Engineer: The site on this DUF3006 domain-containing protein mixes greasy side chains with charged groups and polar backbone. How can a nanobody cover the former while making up for the water it strips from the latter?

The target is: MRDGQERWTVDGIEDGPQGRLARVERGDGLTFDVPLSVLPPGTREGDLLAVQEGPDGVTLHLLPAETHARRVAAQRELDALNGAAPDTEGEITL

The starting nanobody is: QVQLQESGGGLVAAGGSLRLSCAASGNTFGIDAMGWYRQAPGKERELVASILFSVLTKYADSVKGRFTISRDNAKNTVYLAMASLKPEDTAVYYCAAADRRSDGRFLFTEESYNYWGQGTQVTVSS

Backbone model:
């Protein structure tokens, strides 16, 4: 179900006066801070989060496969811009 | 300790508009979710709208497209903009707020709200 599959990106994690804060970006570019403690355990900078809306509330969870795929795609674009011979074909290990 | 103070209620003709405000004071640091409930005479209290982190909103089906919830975190104030009001919207409107959870779940159920205002009357005349 694509409805309720809003995604947030963790742009950064910083120390704050009340503990660590995560800077989160929605798909529309809006950014806001939330305490790291309210995000799923293991959340790191660059992670994607699914925002799953249900009848009783909202659940956030990590999207590790999609995060990995995005990192791979970004690395391919960087390698192409550097003009090197394409040596990233088939190199997927991170 | 969080205290909630509603304002902006009153009498309005059908088709009119009102904006409710709810100012939160006290130890508001851990308040991520706020919302509006309403209760008409002889009826159970029902959710009208809720907002999480000032970005995620939920509305009762009966008010979708007519009501808008928003929150100003700097003022710790939540608003309910009500348009195209109907006599059926007549009720006492209550502001509610929930303490922060640490399990990745953010509930909008009535029992999850820990703090409640005194209520403000909205009366929509036909």
């Amino acid at each position: 179900m694509r409805d309720g599959q809003e995604r947030w990106t963790v742009d950064g994690i910083e120390d704050g006066p009340q503990g660590r804060l995560a800077r989160v970006e929605r798909g529309d570019g809006l950014t806001f801070d939330v305490p790291l403690s309210v995000l799923p355990p293991g959340t790191r900078e660059g992670d994607l989060l699914a925002v799953q809306e249900g009848p009783d509330g909202v659940t956030l969870h990590l999207l590790p496969a999609e995060t990995h795929a995005r990192r791979v795609a970004a690395q391919r674009e960087l390698d192409a811009l550097n003009g090197a011979a394409p040596d990233t074909e088939g190199e997927i290990t991170l | 300790q969080v205290q909630l103070q509603e304002s902006g209620g009153g009498l309005v003709a059908a088709g009119g508009s009102l904006r409710l405000s709810c100012a939160a004071s006290g130890n508001t640091f851990g308040i991520d979710a706020m919302g509006w409930y309403r209760q008409a005479p002889g009826k159970e209290r029902e959710l009208v709208a809720s907002i999480l982190f000032s970005v995620l909103t939920k509305y009762a089906d009966s008010v979708k497209g007519r009501f808008t919830i928003s929150r100003d975190n700097a003022k710790n104030t939540v608003y309910l903009a009500m348009a195209s009001l109907k006599p059926e919207d007549t009720a006492v409107y209550y502001c509610a707020a929930a303490d922060r959870r640490s399990d990745g779940r953010f509930l909008f159920t009535e029992e999850s709200y820990n703090y409640w205002g005194q209520g403000t009357q909205v009366t929509v005349s036909s």

Analyst: Every structure and outcome here is a model's prediction, plausible but untested by experiment. Numbering is sequential along each chain and follows no antibody scheme.

Engineer: What does T109→S in the binder's CDR3 do?

Analyst: The starting design has no reliable placement on the target, so T109 has no assignable partners. Computed binding goes down. The mutant cannot be placed either, leaving the drop unexplained, and threonine stays.

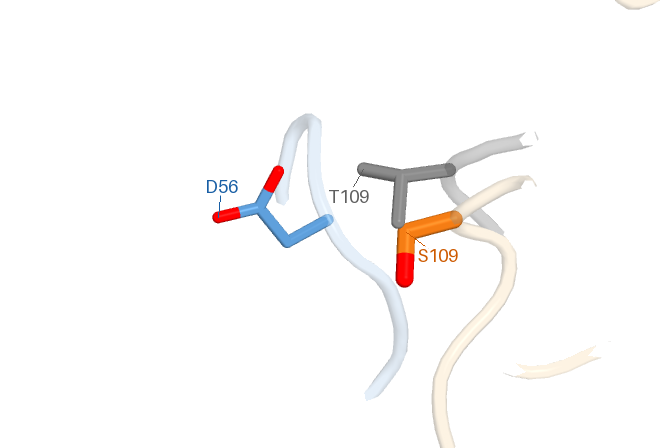
T109→S near target D56, with the old side chain gray, the new one orange and target residues blue. Dashes in these pictures mark polar contacts in a single prediction; the text counts only contacts that most of the models share.

Engineer: And L107→F, in the same loop?

Analyst: The leucine's partners are likewise unknown. Predicted affinity is about level, so leucine stays. The phenylalanine only grazes target D56 and G57, probably burying little of its ring.

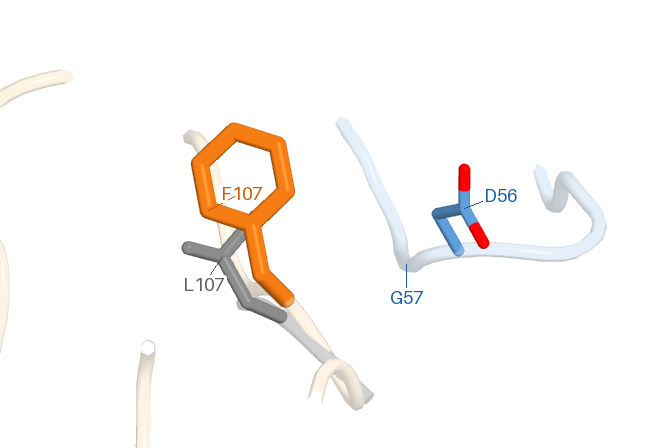
L107→F beside target D56 and G57.

Engineer: What about its neighbor, F106→V?

Analyst: Again there are no trustworthy starting contacts. The mutant is inferior by the score and is dropped. The ring may matter, but with no settled pose that is a guess.

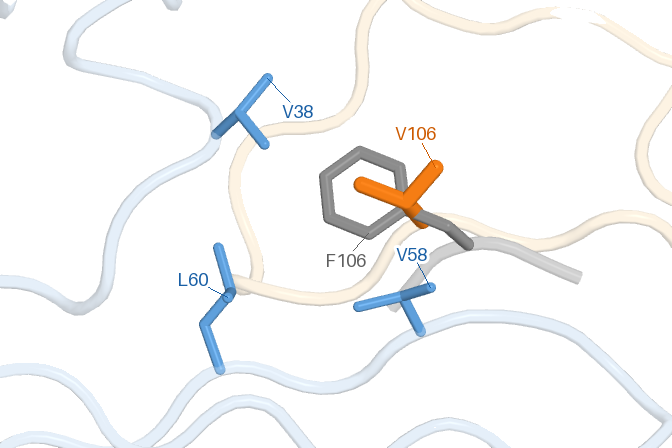
F106→V with target V38, V58 and L60.

Engineer: R100→S removes a charge from CDR3. What follows?

Analyst: The arginine's contacts are undefined too. Computed binding goes up, and this becomes the working design. It now has a defined pose, with S100 brushing target V38. So faint a contact suggests that the benefit lies in losing arginine's bulk or positive charge.

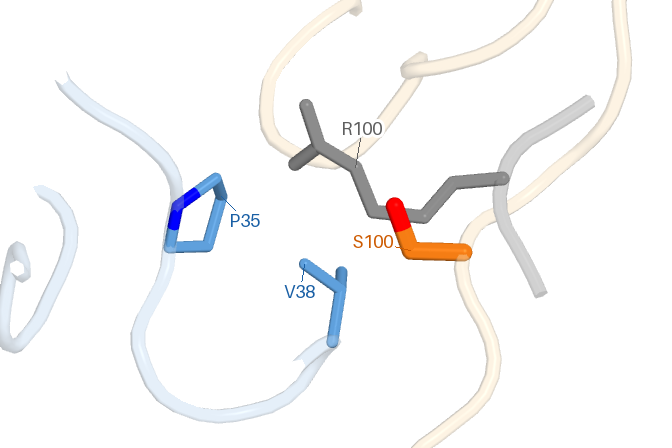
R100→S near target P35 and V38.

Engineer: On that background, how does F108→Y fare?

Analyst: F108 rests on target G57 and V58 and makes a backbone-to-backbone hydrogen bond with target D56. Predicted affinity hardly moves, so phenylalanine remains. Tyrosine keeps those contacts and also leans on D56, apparently to little benefit.

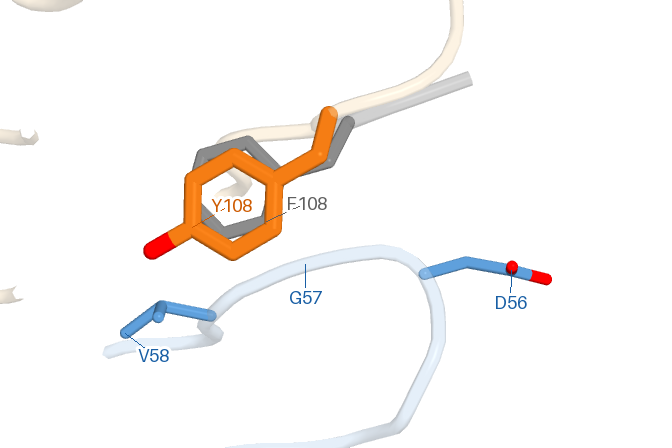
F108→Y against target D56, G57 and V58.

Engineer: And F53→I, over in CDR2?

Analyst: F53 sits against the target's hydrophobic W8, F32, V34 and V38. Computed binding is essentially unchanged, and the mutation is not kept. Isoleucine retains only W8, while binder F108 gains packing on target D56. Another hydrophobic residue seems tolerable here.

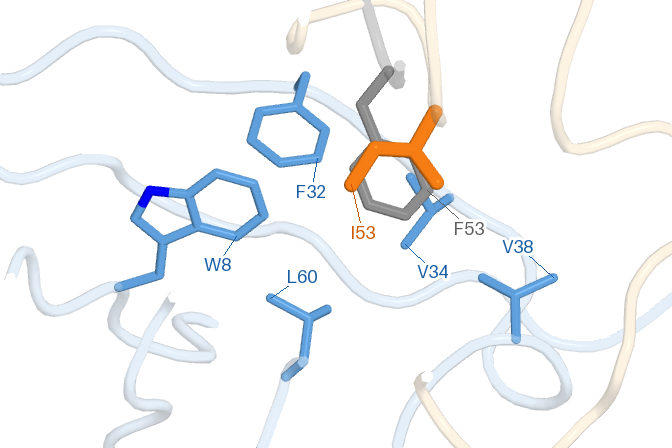
F53→I among target W8, F32, V34, V38 and L60.

Engineer: What if CDR3 takes an acid, S100→E?

Analyst: The serine just skims target V38. The two designs are comparable by the score, so serine stays. Glutamate finds no lasting partner, which fits the idea that shedding arginine matters more than serine's contact.

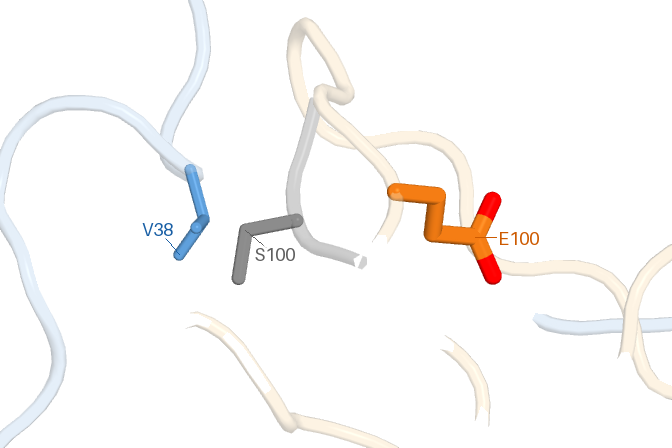
S100→E near target V38.

Engineer: How about adding a hydroxyl with F106→Y?

Analyst: F106 lies against target V38 and L60, and its backbone pairs with that of target V58. Predicted affinity increases, and Y106 joins the working design. It keeps the pairing and the L60 contact and hydrogen-bonds to the V38 backbone, although binder T109 leaves target D56. The hydroxyl plausibly satisfies a polar group while the ring still covers greasy surface.

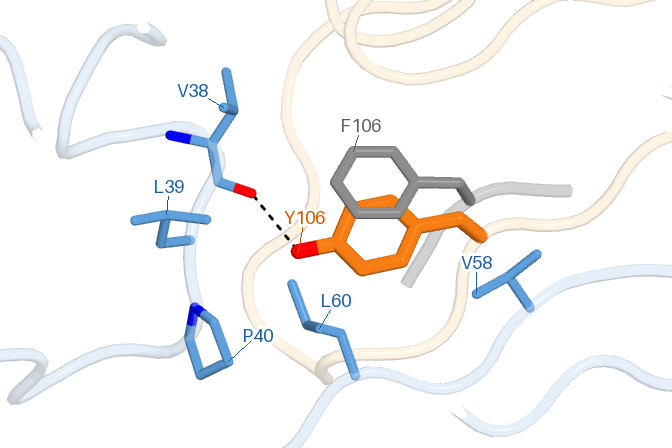
F106→Y with target V38, L39, P40, V58 and L60.

Engineer: What happens with G104→P and F108→G together in CDR3?

Analyst: G104 pairs backbones with target L60. F108 does so with target D56 and covers G57 and V58. Computed binding goes down sharply, no dependable pose remains, and both are discarded. Proline lacks a backbone NH and glycine gives up the ring, so either could undo the pairing along this strand.

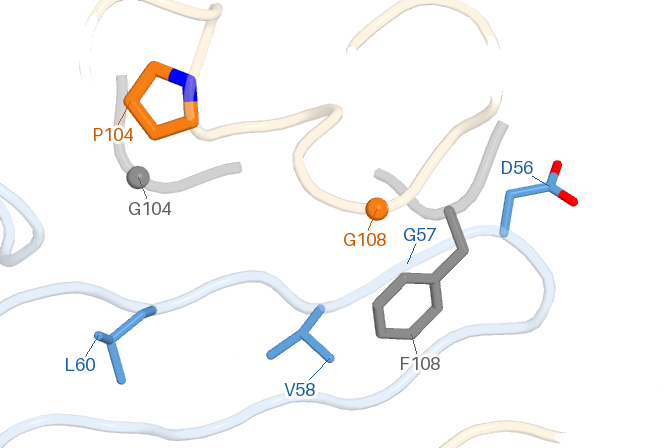
G104→P and F108→G laid onto the earlier pose, with target D56, G57, V58 and L60.

Engineer: And R105→T, within that stretch?

Analyst: R105 has only glancing contact with target V58 and T59. The mutant is far inferior by the score and cannot be placed reliably, so arginine stays. Such light contacts do not explain the loss; perhaps arginine supports the loop's shape.

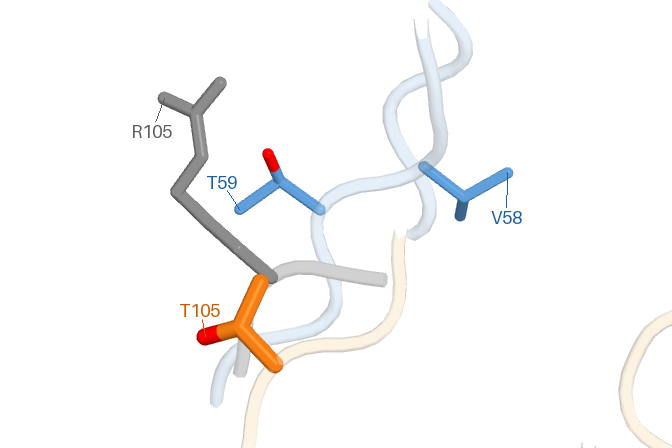
R105→T laid onto the earlier pose, beside target V58 and T59.

Engineer: What of D99→R with L107→S, both in CDR3?

Analyst: D99 has no steady partner on the target, and L107 grazes target D56 and G57. Computed binding goes up, and both mutations carry forward. R99 has no steady contact either, but S107 hydrogen-bonds to the D56 backbone. Binder S102 gains a bond to the backbone of target S37, while binder Y106 and T109 settle against target V58 and D56, respectively. The loop may seat better, though neither mutation can be credited alone.

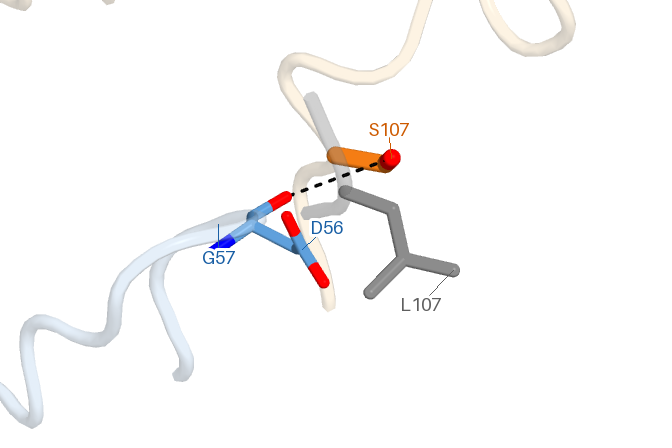
L107→S beside target D56 and G57.

Engineer: Turning to CDR1, what does F29→S do?

Analyst: F29 covers target Q18, G19, L21 and P35. Predicted affinity decreases, so phenylalanine is retained. Serine makes a backbone hydrogen bond with target S37, but binder V55 loses target R26 and binder Y106 loses its packing on target V58. The bond probably cannot replace a broad nonpolar contact.

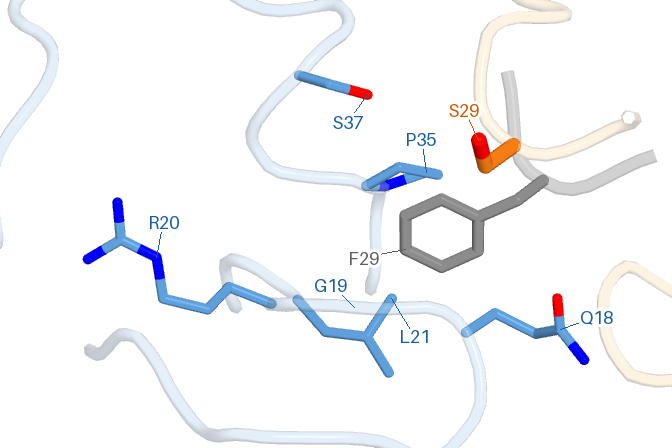
F29→S with target Q18, G19, R20, L21, P35 and S37.

Engineer: And G30→Y next door?

Analyst: G30 scarcely reaches target V38. Computed binding goes down, and glycine stays. Tyrosine does lie against target S37, so the cost may come from crowding or from losing glycine's backbone freedom.

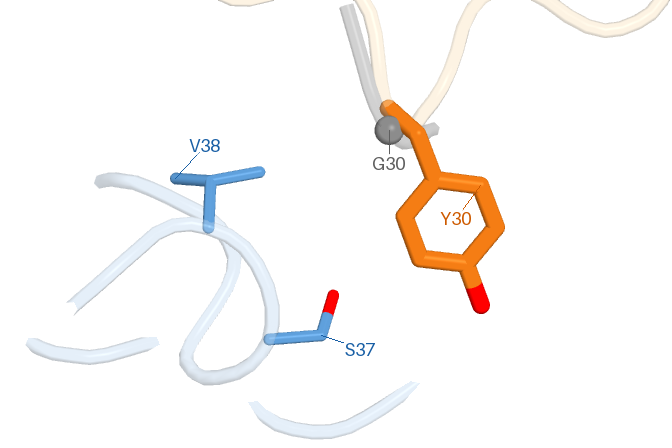
G30→Y near target S37 and V38.

Engineer: How does CDR2 take F53→R together with V55→A?

Analyst: F53 now contacts target W8, F32, V34, V38 and L60, while V55 meets target W8, R26 and F32. Predicted affinity decreases greatly, the pose becomes uncertain, and the pair is rejected. Burying a charge and shrinking a hydrophobic neighbor could both hurt; their effects are not separated.

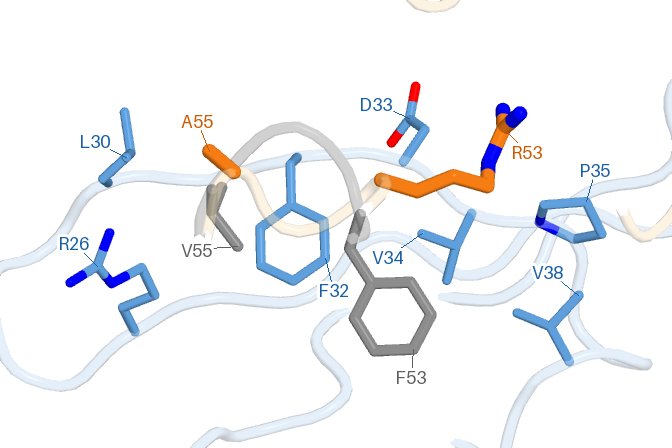
F53→R and V55→A laid onto the earlier pose, with target residues including R26, F32, V34 and V38.

Engineer: What about V55→F alone?

Analyst: It replaces the same valine against target W8, R26 and F32. By the score it is far inferior, with no credible placement, so valine remains. The space probably cannot hold a ring.

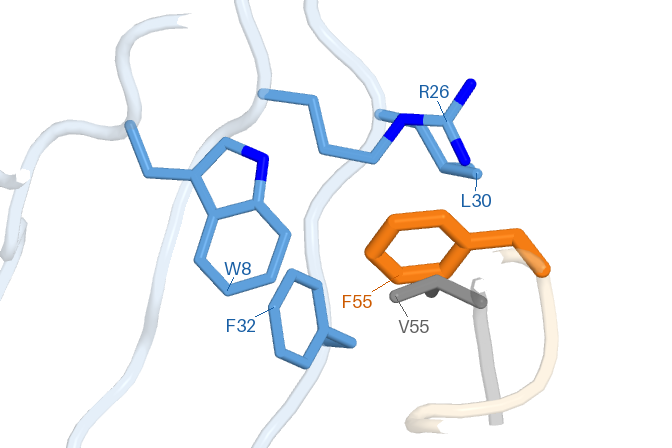
V55→F among target W8, R26, L30 and F32.

Engineer: Back in CDR3, what comes of S100→T with G104→V?

Analyst: S100 now rests on target V38, and G104 pairs backbones with target L60. Computed binding goes down steeply, and neither is kept. T100 has no stable contact, and binder S102 loses its bond to target S37. V104 keeps the pairing and adds packing on target P40 and L60. Branched side chains may distort the loop, but either mutation could be responsible.

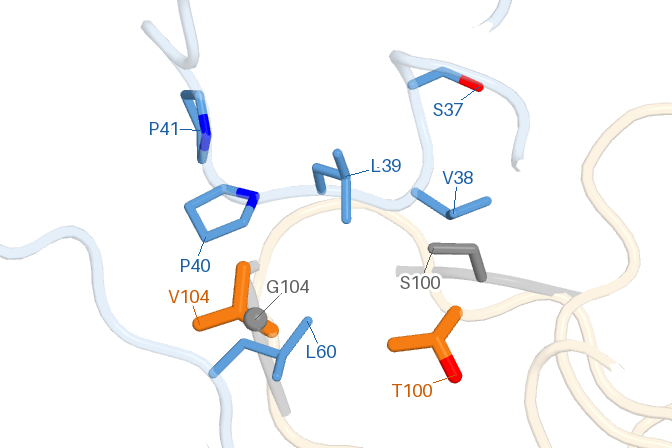
G104→V and S100→T with target residues including S37, V38, P40 and L60.

Engineer: And A33→V in CDR1?

Analyst: A33 makes no persistent target contact. The mutant is superior by the score and becomes the working design. Valine makes none either, but binder framework residue N73 gains a hydrogen bond to the backbone of target D33, while binder S107 loses its bond to target D56. The effect seems indirect, perhaps through packing within the nanobody.

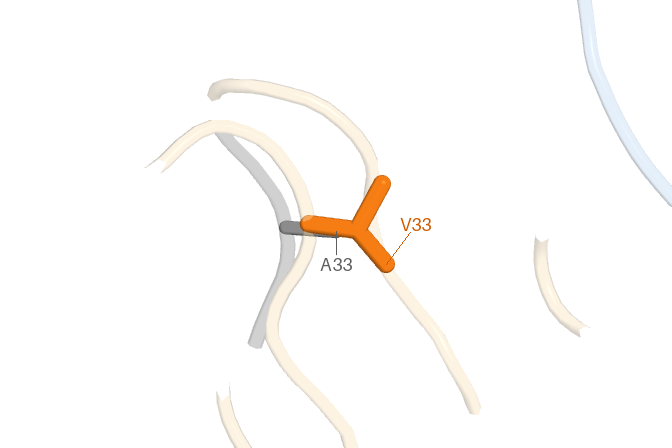
A33→V, with no target residue close enough to draw.

Engineer: What does Y106→L do in CDR3?

Analyst: Y106 bonds to the backbones of target V38 and V58 and lies against V58 and L60. Predicted affinity decreases by a wide margin, so tyrosine stays. Leucine keeps only the V58 backbone bond. Binder D103, G104 and S107 gain contacts, while binder L56, N73 and F108 lose some. Alongside the valine and phenylalanine results, this suggests that the position needs a ring and benefits from a hydroxyl.

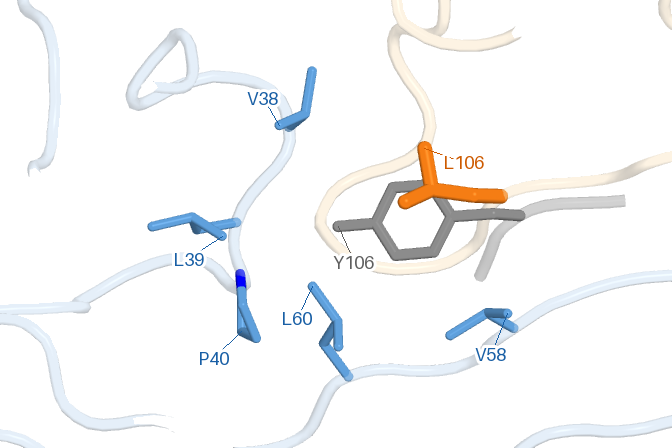
Y106→L with target V38, L39, P40, V58 and L60.

Engineer: Which design comes out best overall?

Analyst: The one carrying A33→V, D99→R, R100→S, F106→Y and L107→S. Its predicted binding is far better than the starting design's, and its interface is modelled with confidence.

Its sequence is: QVQLQESGGGLVAAGGSLRLSCAASGNTFGIDVMGWYRQAPGKERELVASILFSVLTKYADSVKGRFTISRDNAKNTVYLAMASLKPEDTAVYYCAAARSRSDGRYSFTEESYNYWGQGTQVTVSS

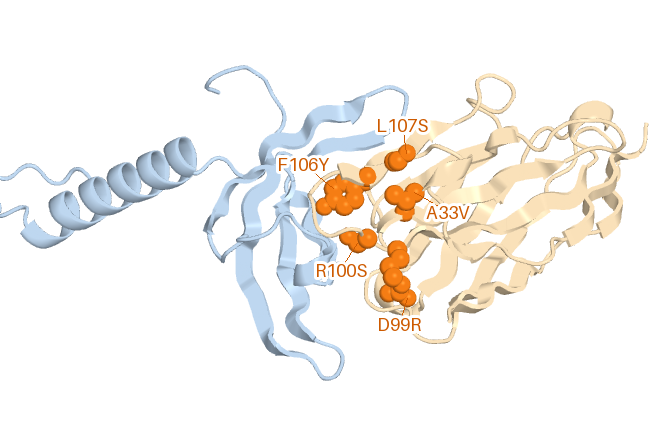
The final complex, with the target pale blue, the binder pale orange and side chains that differ from the start as orange spheres.

Engineer: So what does this target want from a binder?

Analyst: The predictions favor a CDR3 that runs along the target's strand, with binder G104, Y106 and F108 pairing backbones with target L60, V58 and D56. Tyrosine is preferred at 106, and either phenylalanine or tyrosine serves at 108. They also favor hydrophobic cover: binder F29 over target L21 and P35, binder F53 and a compact V55 around target W8 and F32, and binder L52 and L56 on target V58. Binder S102 and N73 bond to target backbone, and binder K58 forms a salt bridge with target D56, though these three positions are not varied.

On the binder, they favor keeping G30, V33 and R105 despite little or no contact, along with R99 and S107 as a pair. They argue against arginine at 100, serine at 29 or 109, a ring at 55 and aliphatic residues at 106. Replacing G104, stripping the ring from 108 or putting a charge at 53 also looks risky, although that evidence comes only from paired mutations.